# Fitting a nanobody to a DUF4286 family protein

A surface that mixes hydrocarbon with charge poses two chemical problems at once: nonpolar side chains must be covered closely, while polar groups that lose their water need new partners. The site considered here, on a DUF4286 family protein from Riemerella anatipestifer, was such a surface, built from strands, helices and loops. All structures and binding effects below came from a model's predictions, and none was tested at the bench.

Target sequence: MSILSLTFHCEQGSISEWKTYFKDGIINYHKETLNLKHYIASEVETDRLQEGTNFNLLLIFETIEDRTIFIKNELPNITTEVEKIFSDRVLIFATLLNPTAYNI

Starting nanobody: QVKLEESGGGSVQAGGSLRLSCAASGHIYSDSIMGWFRQVPGKEREGVARILSNIGLTWYADSVRDRFTISQDNAKNTVYLQMNSLKLEDTAIYYCTLVTLDPDRGGLPYYVWGQGTQVTVSS

Residues were numbered sequentially along each chain, not by an antibody scheme. Every mutation was in the nanobody, and each candidate was compared with the parent sequence, the best design up to that point.

## Ile33Glu and Gly107Thr

Ile33 in CDR1 rested against target Phe93, and the backbone of Gly107 in CDR3 hydrogen-bonded to target Asn54. Mutating both was predicted to be very harmful, so the parent stayed. Thr107 kept the backbone bond and added another to Asn54, but Glu33 left Phe93 and only grazed target Ile92. Placing a carboxylate beside a nonpolar surface was a plausible cost, although the mutations were not separated.

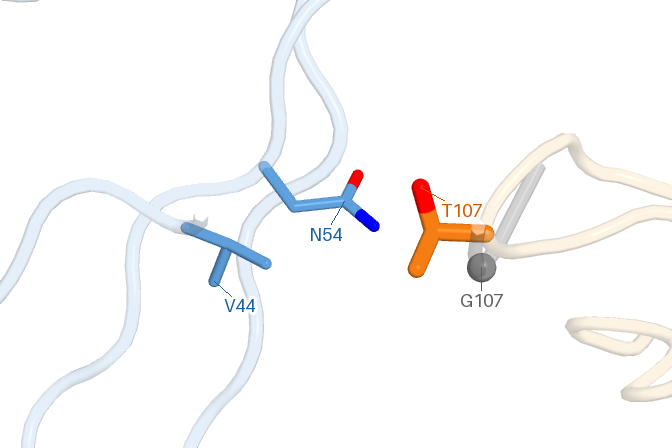
Gly107Thr near target Val44 and Asn54, with the old side chain in gray, the new one in orange and target residues in blue. In every panel, a dashed line is a polar contact in that particular model; the text counts only contacts that most of the models share.

## Asn54Ser and Trp59Arg

In CDR2, the nanobody's own Asn54 hydrogen-bonded to the backbone of target Ala94, while Trp59 lay against target Glu83. The calculation favored this pair, which became the parent sequence. Ser54 preserved the bond, and Arg59 both leaned on Glu83 and formed a salt bridge with it. Charge complementarity may explain the gain, though serine could have contributed.

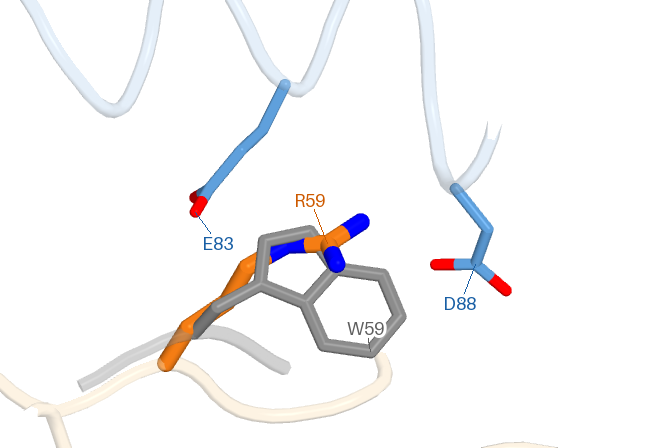
Trp59Arg with target Glu83 and Asp88.

## Leu52Met

Leu52 in CDR2 only brushed target Ile92 and Ala94. With methionine, predicted binding was essentially unchanged, and leucine was kept. Met52 settled against Ile92, Phe93 and Ala94, but nanobody Asp31 lost its hydrogen bond and packing with target Thr95. The gain and loss may have cancelled.

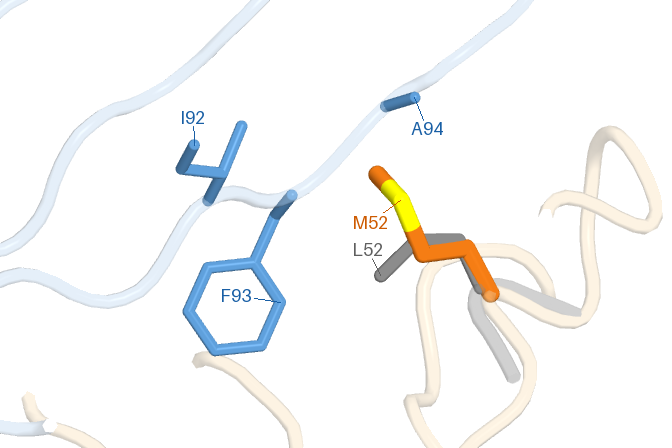
Leu52Met with target Ile92, Phe93 and Ala94.

## Leu57Val

Leu57 in CDR2 covered the target's helical residues Leu75, Pro76 and Thr79. The valine candidate was predicted to bind worse and was dropped. Val57 made only glancing contact with target Ile71, Leu75 and Thr79, and Asp31 again lost Thr95. With these neighbors, the shorter side chain apparently failed to reach the helical surface.

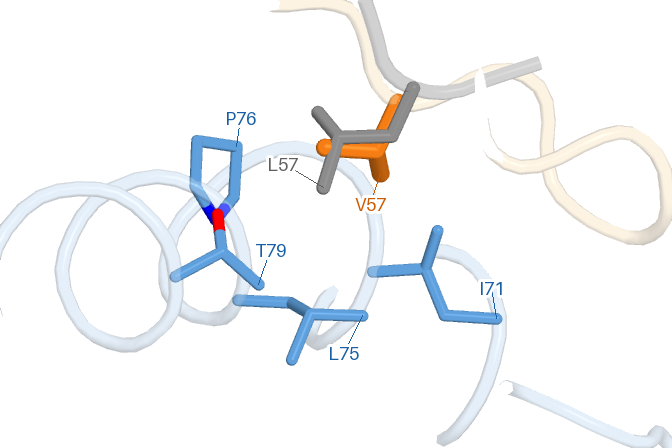
Leu57Val with target Ile71, Leu75, Pro76 and Thr79.

## Leu52Ile

Leu52, lightly touching target Ile92 and Ala94, was next replaced by its isomer. The mutation was predicted to be harmless but no improvement, and the parent stood. Ile52 skimmed the same residues, suggesting that this loose contact was insensitive to where the side chain branched.

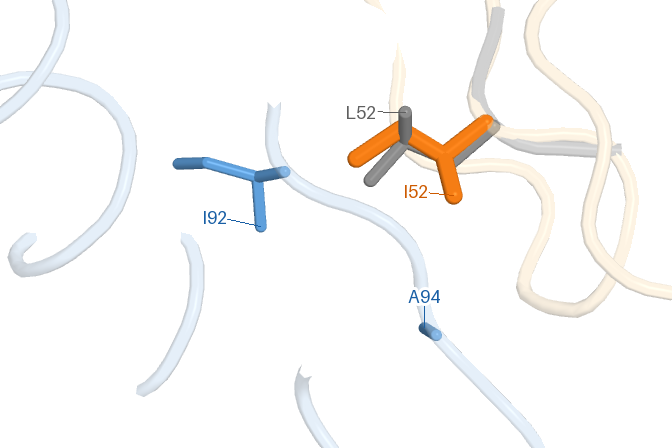
Leu52Ile with target Ile92 and Ala94.

## Leu57Ile

The same swap was made at Leu57, which lay across target Leu75, Pro76 and Thr79. This candidate was inferior by the score and was set aside. Ile57 held Leu75 and Pro76 but lost Thr79. Branching next to the backbone may have fitted poorly in this setting, and new salt bridges, from nanobody Arg59 to target Asp88 and nanobody Arg105 to target Glu51, did not compensate.

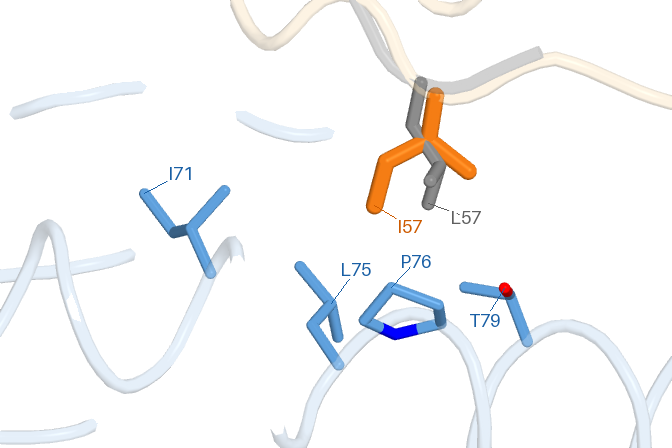
Leu57Ile with target Ile71, Leu75, Pro76 and Thr79.

## Leu52Ile, Ile55Val and Leu57Val

Three CDR2 residues changed together: Leu52, which brushed target Ile92 and Ala94; Ile55, which met target Ile71, Ala94 and Leu96; and Leu57, over target Leu75, Pro76 and Thr79. Predicted binding improved, and all three mutations were carried forward.

Ile52 now sat against Ile92, Val55 exchanged Leu96 for Leu75, and Val57 made the full set of leucine's contacts. Nanobody Arg59 also reached target Asp88, while Asp31 lost Thr95. Since Leu57Val alone had been disfavored, the residues evidently depended on one another, perhaps because a smaller side chain at 55 let the loop settle closer.

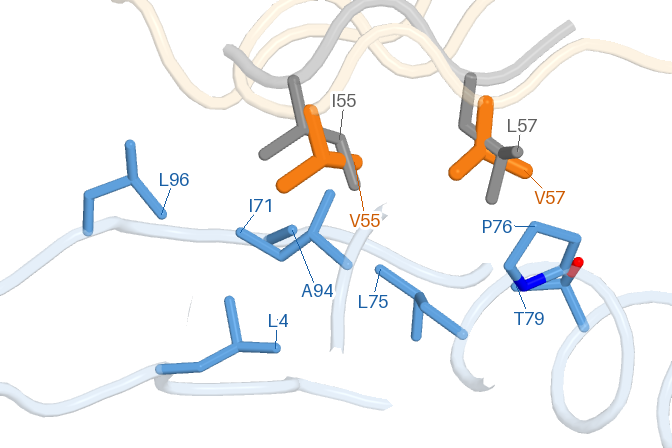
Ile55Val and Leu57Val with target Leu4, Ile71, Leu75, Pro76, Thr79, Ala94 and Leu96.

## Ser54Asn, Val55Ile and Arg59Trp

Ser54 bonded to the backbone of target Ala94, Val55 contacted target Ile71, Leu75 and Ala94, and Arg59 paired with target Glu83 and Asp88. Restoring their starting identities was disfavored by the calculation, leaving the parent in place. Nanobody Asn54 kept the backbone bond, and Ile55 shifted from Leu75 to Leu96. Trp59 hydrogen-bonded to Glu83, but a neutral indole cannot form salt bridges, which probably accounted for part of the loss.

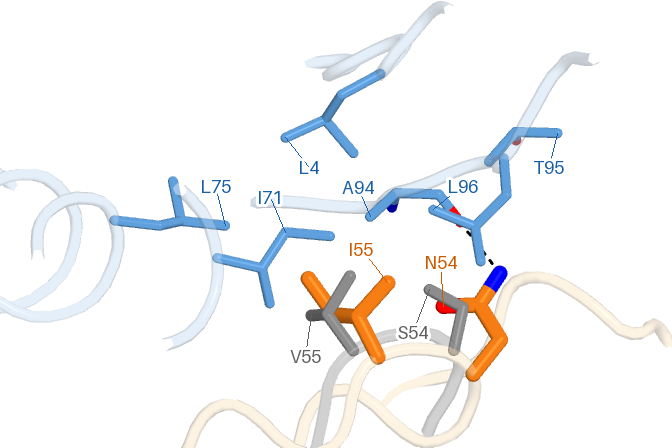
Val55Ile and Ser54Asn with target Leu4, Ile71, Leu75, Ala94, Thr95 and Leu96.

## Val55Ile and Arg59Trp

This candidate kept Ser54 but replaced Val55, beside target Ile71, Leu75 and Ala94, and Arg59, the partner of target Glu83 and Asp88. Predicted binding was reduced, and neither mutation was retained. The salt bridges disappeared, and both Ile55 and Val57 were out of contact with Leu75. Serine thus did not rescue the pair, though the cost could not be divided between packing and charge.

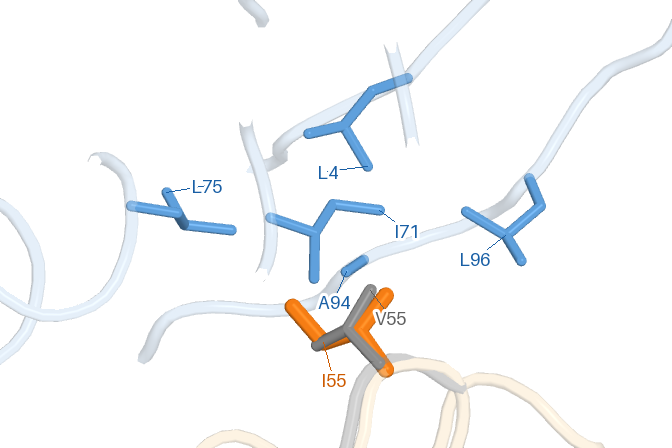
Val55Ile with target Leu4, Ile71, Leu75, Ala94 and Leu96.

## Leu101Met and Tyr111Ile

In CDR3, Leu101 rested on target Thr7 and Phe93, and Tyr111 just reached target Leu91. The double mutation was predicted to be harmful and was discarded. Met101 kept leucine's partners, while Ile111 had no lasting target contact. Such small differences did not clearly explain the result, although methionine's flexibility or the missing aromatic ring might have mattered.

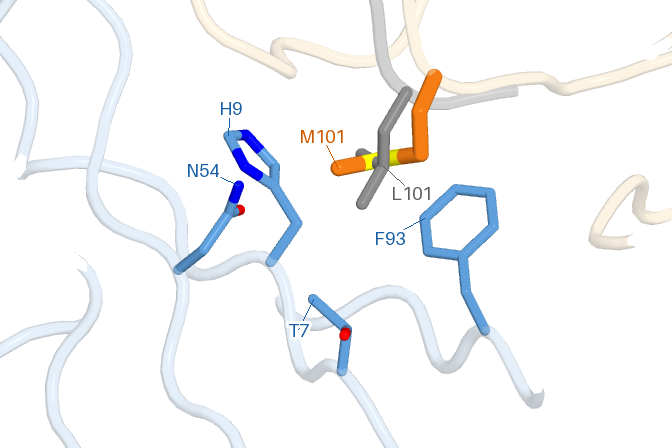
Leu101Met with target Thr7, His9, Asn54 and Phe93.

## Val55Thr

Val55 nestled among target Ile71, Leu75 and Ala94. Threonine, nearly the same shape but with a hydroxyl in place of a methyl, was strongly disfavored by the calculation, so valine remained. The model could not place this nanobody reliably, and no new contacts could be read. Burying a hydroxyl among hydrocarbon groups is costly, making polarity the likely cause.

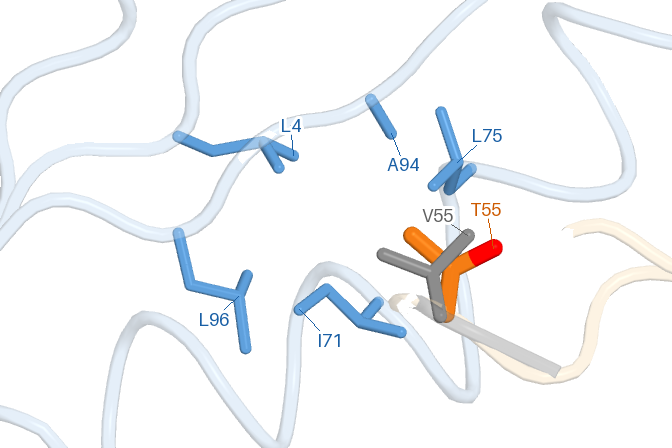
Val55Thr, laid onto the earlier design's pose, with target Leu4, Ile71, Leu75, Ala94 and Leu96.

## Ile52Thr, Val55Ile and Val57Leu

Ile52 contacted target Ile92, Val55 met target Ile71, Leu75 and Ala94, and Val57 covered target Leu75, Pro76 and Thr79. The triple mutant was predicted to bind much worse and went no further. Thr52 only grazed Ile92 and Ala94, and neither Ile55 nor Leu57 held Leu75, although nanobody Asp31 regained its bond to target Thr95. Ile55 and Leu57 had served together in earlier parents, so the polar Thr52 may have deepened the loss.

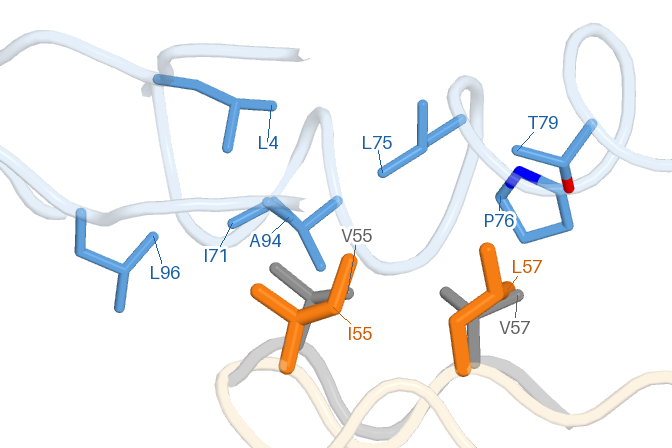
Val55Ile and Val57Leu with target Leu4, Ile71, Leu75, Pro76, Thr79, Ala94 and Leu96.

## Gly107His

Gly107 hydrogen-bonded to target Asn54 through its backbone. Histidine left predicted binding about the same and was not adopted. The bond survived, as a main-chain interaction can, while nanobody Arg59 lost its bridge to target Asp88. This tolerance pointed toward Ile33Glu as the problem in the first candidate, though threonine at 107 was never tried alone.

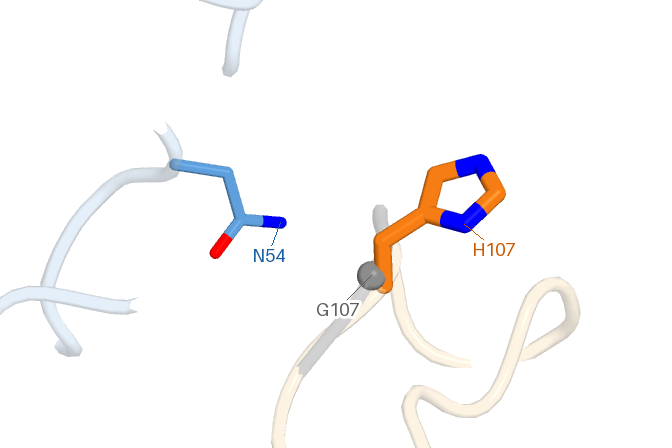
Gly107His with target Asn54.

## Leu108Asp

Leu108 in CDR3 lay against Glu51 in a target loop. Aspartate was neither superior nor inferior by the score, and the parent was retained. Asp108 instead contacted target Leu49 and Gln50, hydrogen-bonding to the Gln50 backbone. This edge of the interface was probably open enough to water to accept a charge.

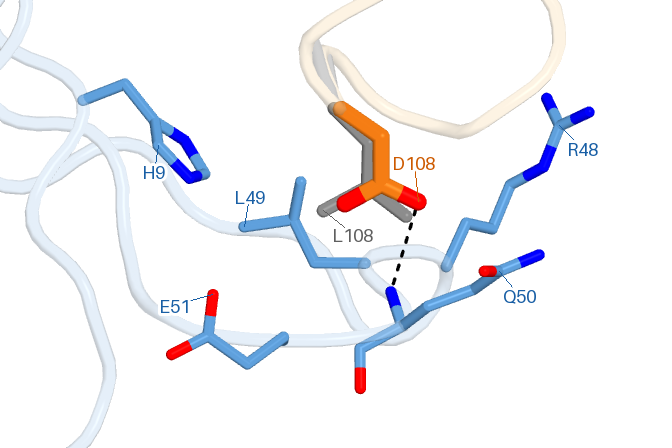
Leu108Asp with target His9, Arg48, Leu49, Gln50 and Glu51.

## Val55Leu and Arg105Asn

Val55 touched target Ile71, Leu75 and Ala94, whereas Arg105 in CDR3 had no persistent partner in this parent. Predicted binding fell sharply when both were mutated, and the candidate was rejected. Leu55 kept valine's contacts and Asn105 hydrogen-bonded to target Arg48, but nanobody Val57 lost target Leu75 and Pro76. The bulkier leucine may have pushed its neighbor away, although an effect of Asn105 could not be excluded.

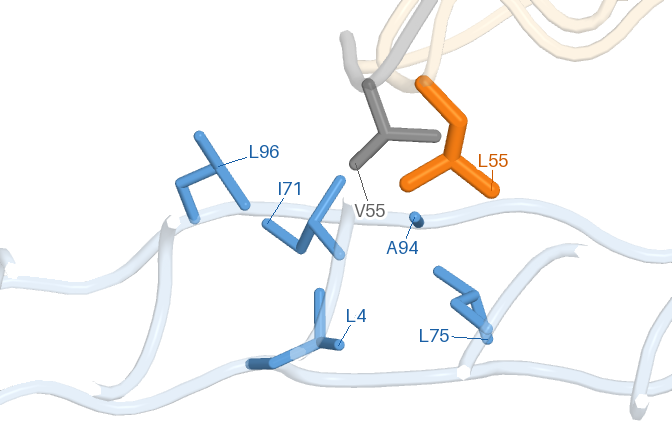
Val55Leu with target Leu4, Ile71, Leu75, Ala94 and Leu96.

## Ser32Ala

Ser32 in CDR1 made no stable contact with the target. Removing its hydroxyl was predicted to be helpful, and this candidate became the parent. Ala32 also stayed clear of the target, but the adjacent Asp31 now rested against target Phe93. The benefit was presumably indirect, through the positioning of the loop.

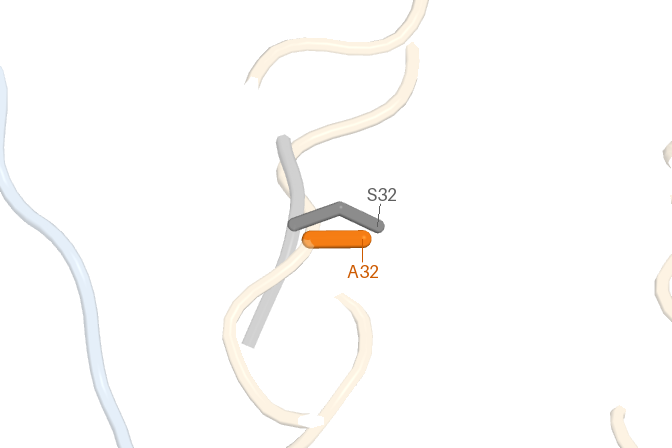
Ser32Ala, with no target residue close enough to be drawn.

## Tyr29Pro

Tyr29, also in CDR1, had no regular target partner. The proline candidate was superior by the score and was kept. Pro29 gained no contact, so the interface itself offered no explanation. Proline restricts backbone rotation and might have steadied the loop in a useful shape.

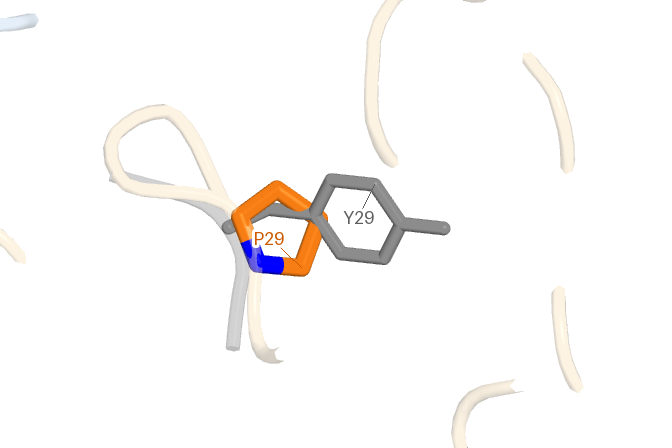
Tyr29Pro, with no target residue close enough to be drawn.

## The resulting design

The best design carried Tyr29Pro, Ser32Ala, Leu52Ile, Asn54Ser, Ile55Val, Leu57Val and Trp59Arg. It was predicted to bind far better than the starting nanobody, and its interface was modelled with confidence.

Final nanobody: QVKLEESGGGSVQAGGSLRLSCAASGHIPSDAIMGWFRQVPGKEREGVARIISSVGVTRYADSVRDRFTISQDNAKNTVYLQMNSLKLEDTAIYYCTLVTLDPDRGGLPYYVWGQGTQVTVSS

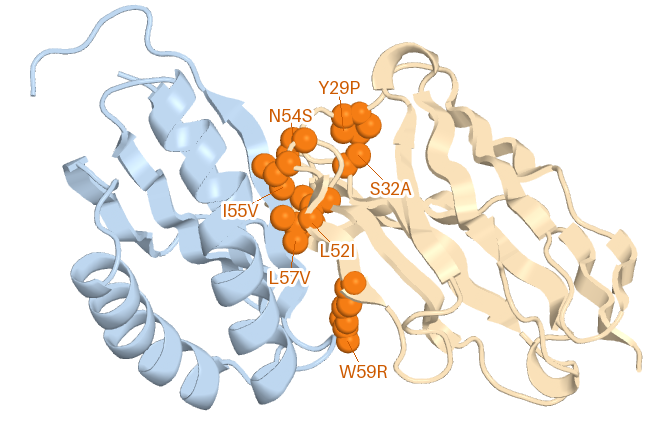
The whole final complex, with the target in pale blue, the nanobody in pale orange and side chains that differ from the start as orange spheres.

## What the predictions favored

The predictions favored nonpolar cover for the target's strands. Nanobody Ile33, Val99, Leu101 and Pro109 gathered around target Phe93, and Ile52 met target Ile92. Toward the helices, they favored the compact pair Val55 and Val57, introduced together with Ile52, against target Ile71, Leu75, Pro76 and Thr79.

Among polar contacts, the preferred designs had arginine at nanobody position 59 facing target Glu83 and Asp88, and Ser54 bonded to the backbone of target Ala94. The backbones of nanobody Gly106 and Gly107 bonded to target Asn54. Positions 107 and 108 tolerated quite different side chains, while Pro29 and Ala32 helped without touching the target.

The clearest thing to avoid, by these predictions, was a polar side chain at nanobody position 55. Candidates with glutamate at 33, threonine at 52 or a larger residue in place of Val55 also fared poorly, though always alongside other mutations. Shortening residue 57 on its own was disfavored, so the predictions supported choosing the CDR2 side chains as a group.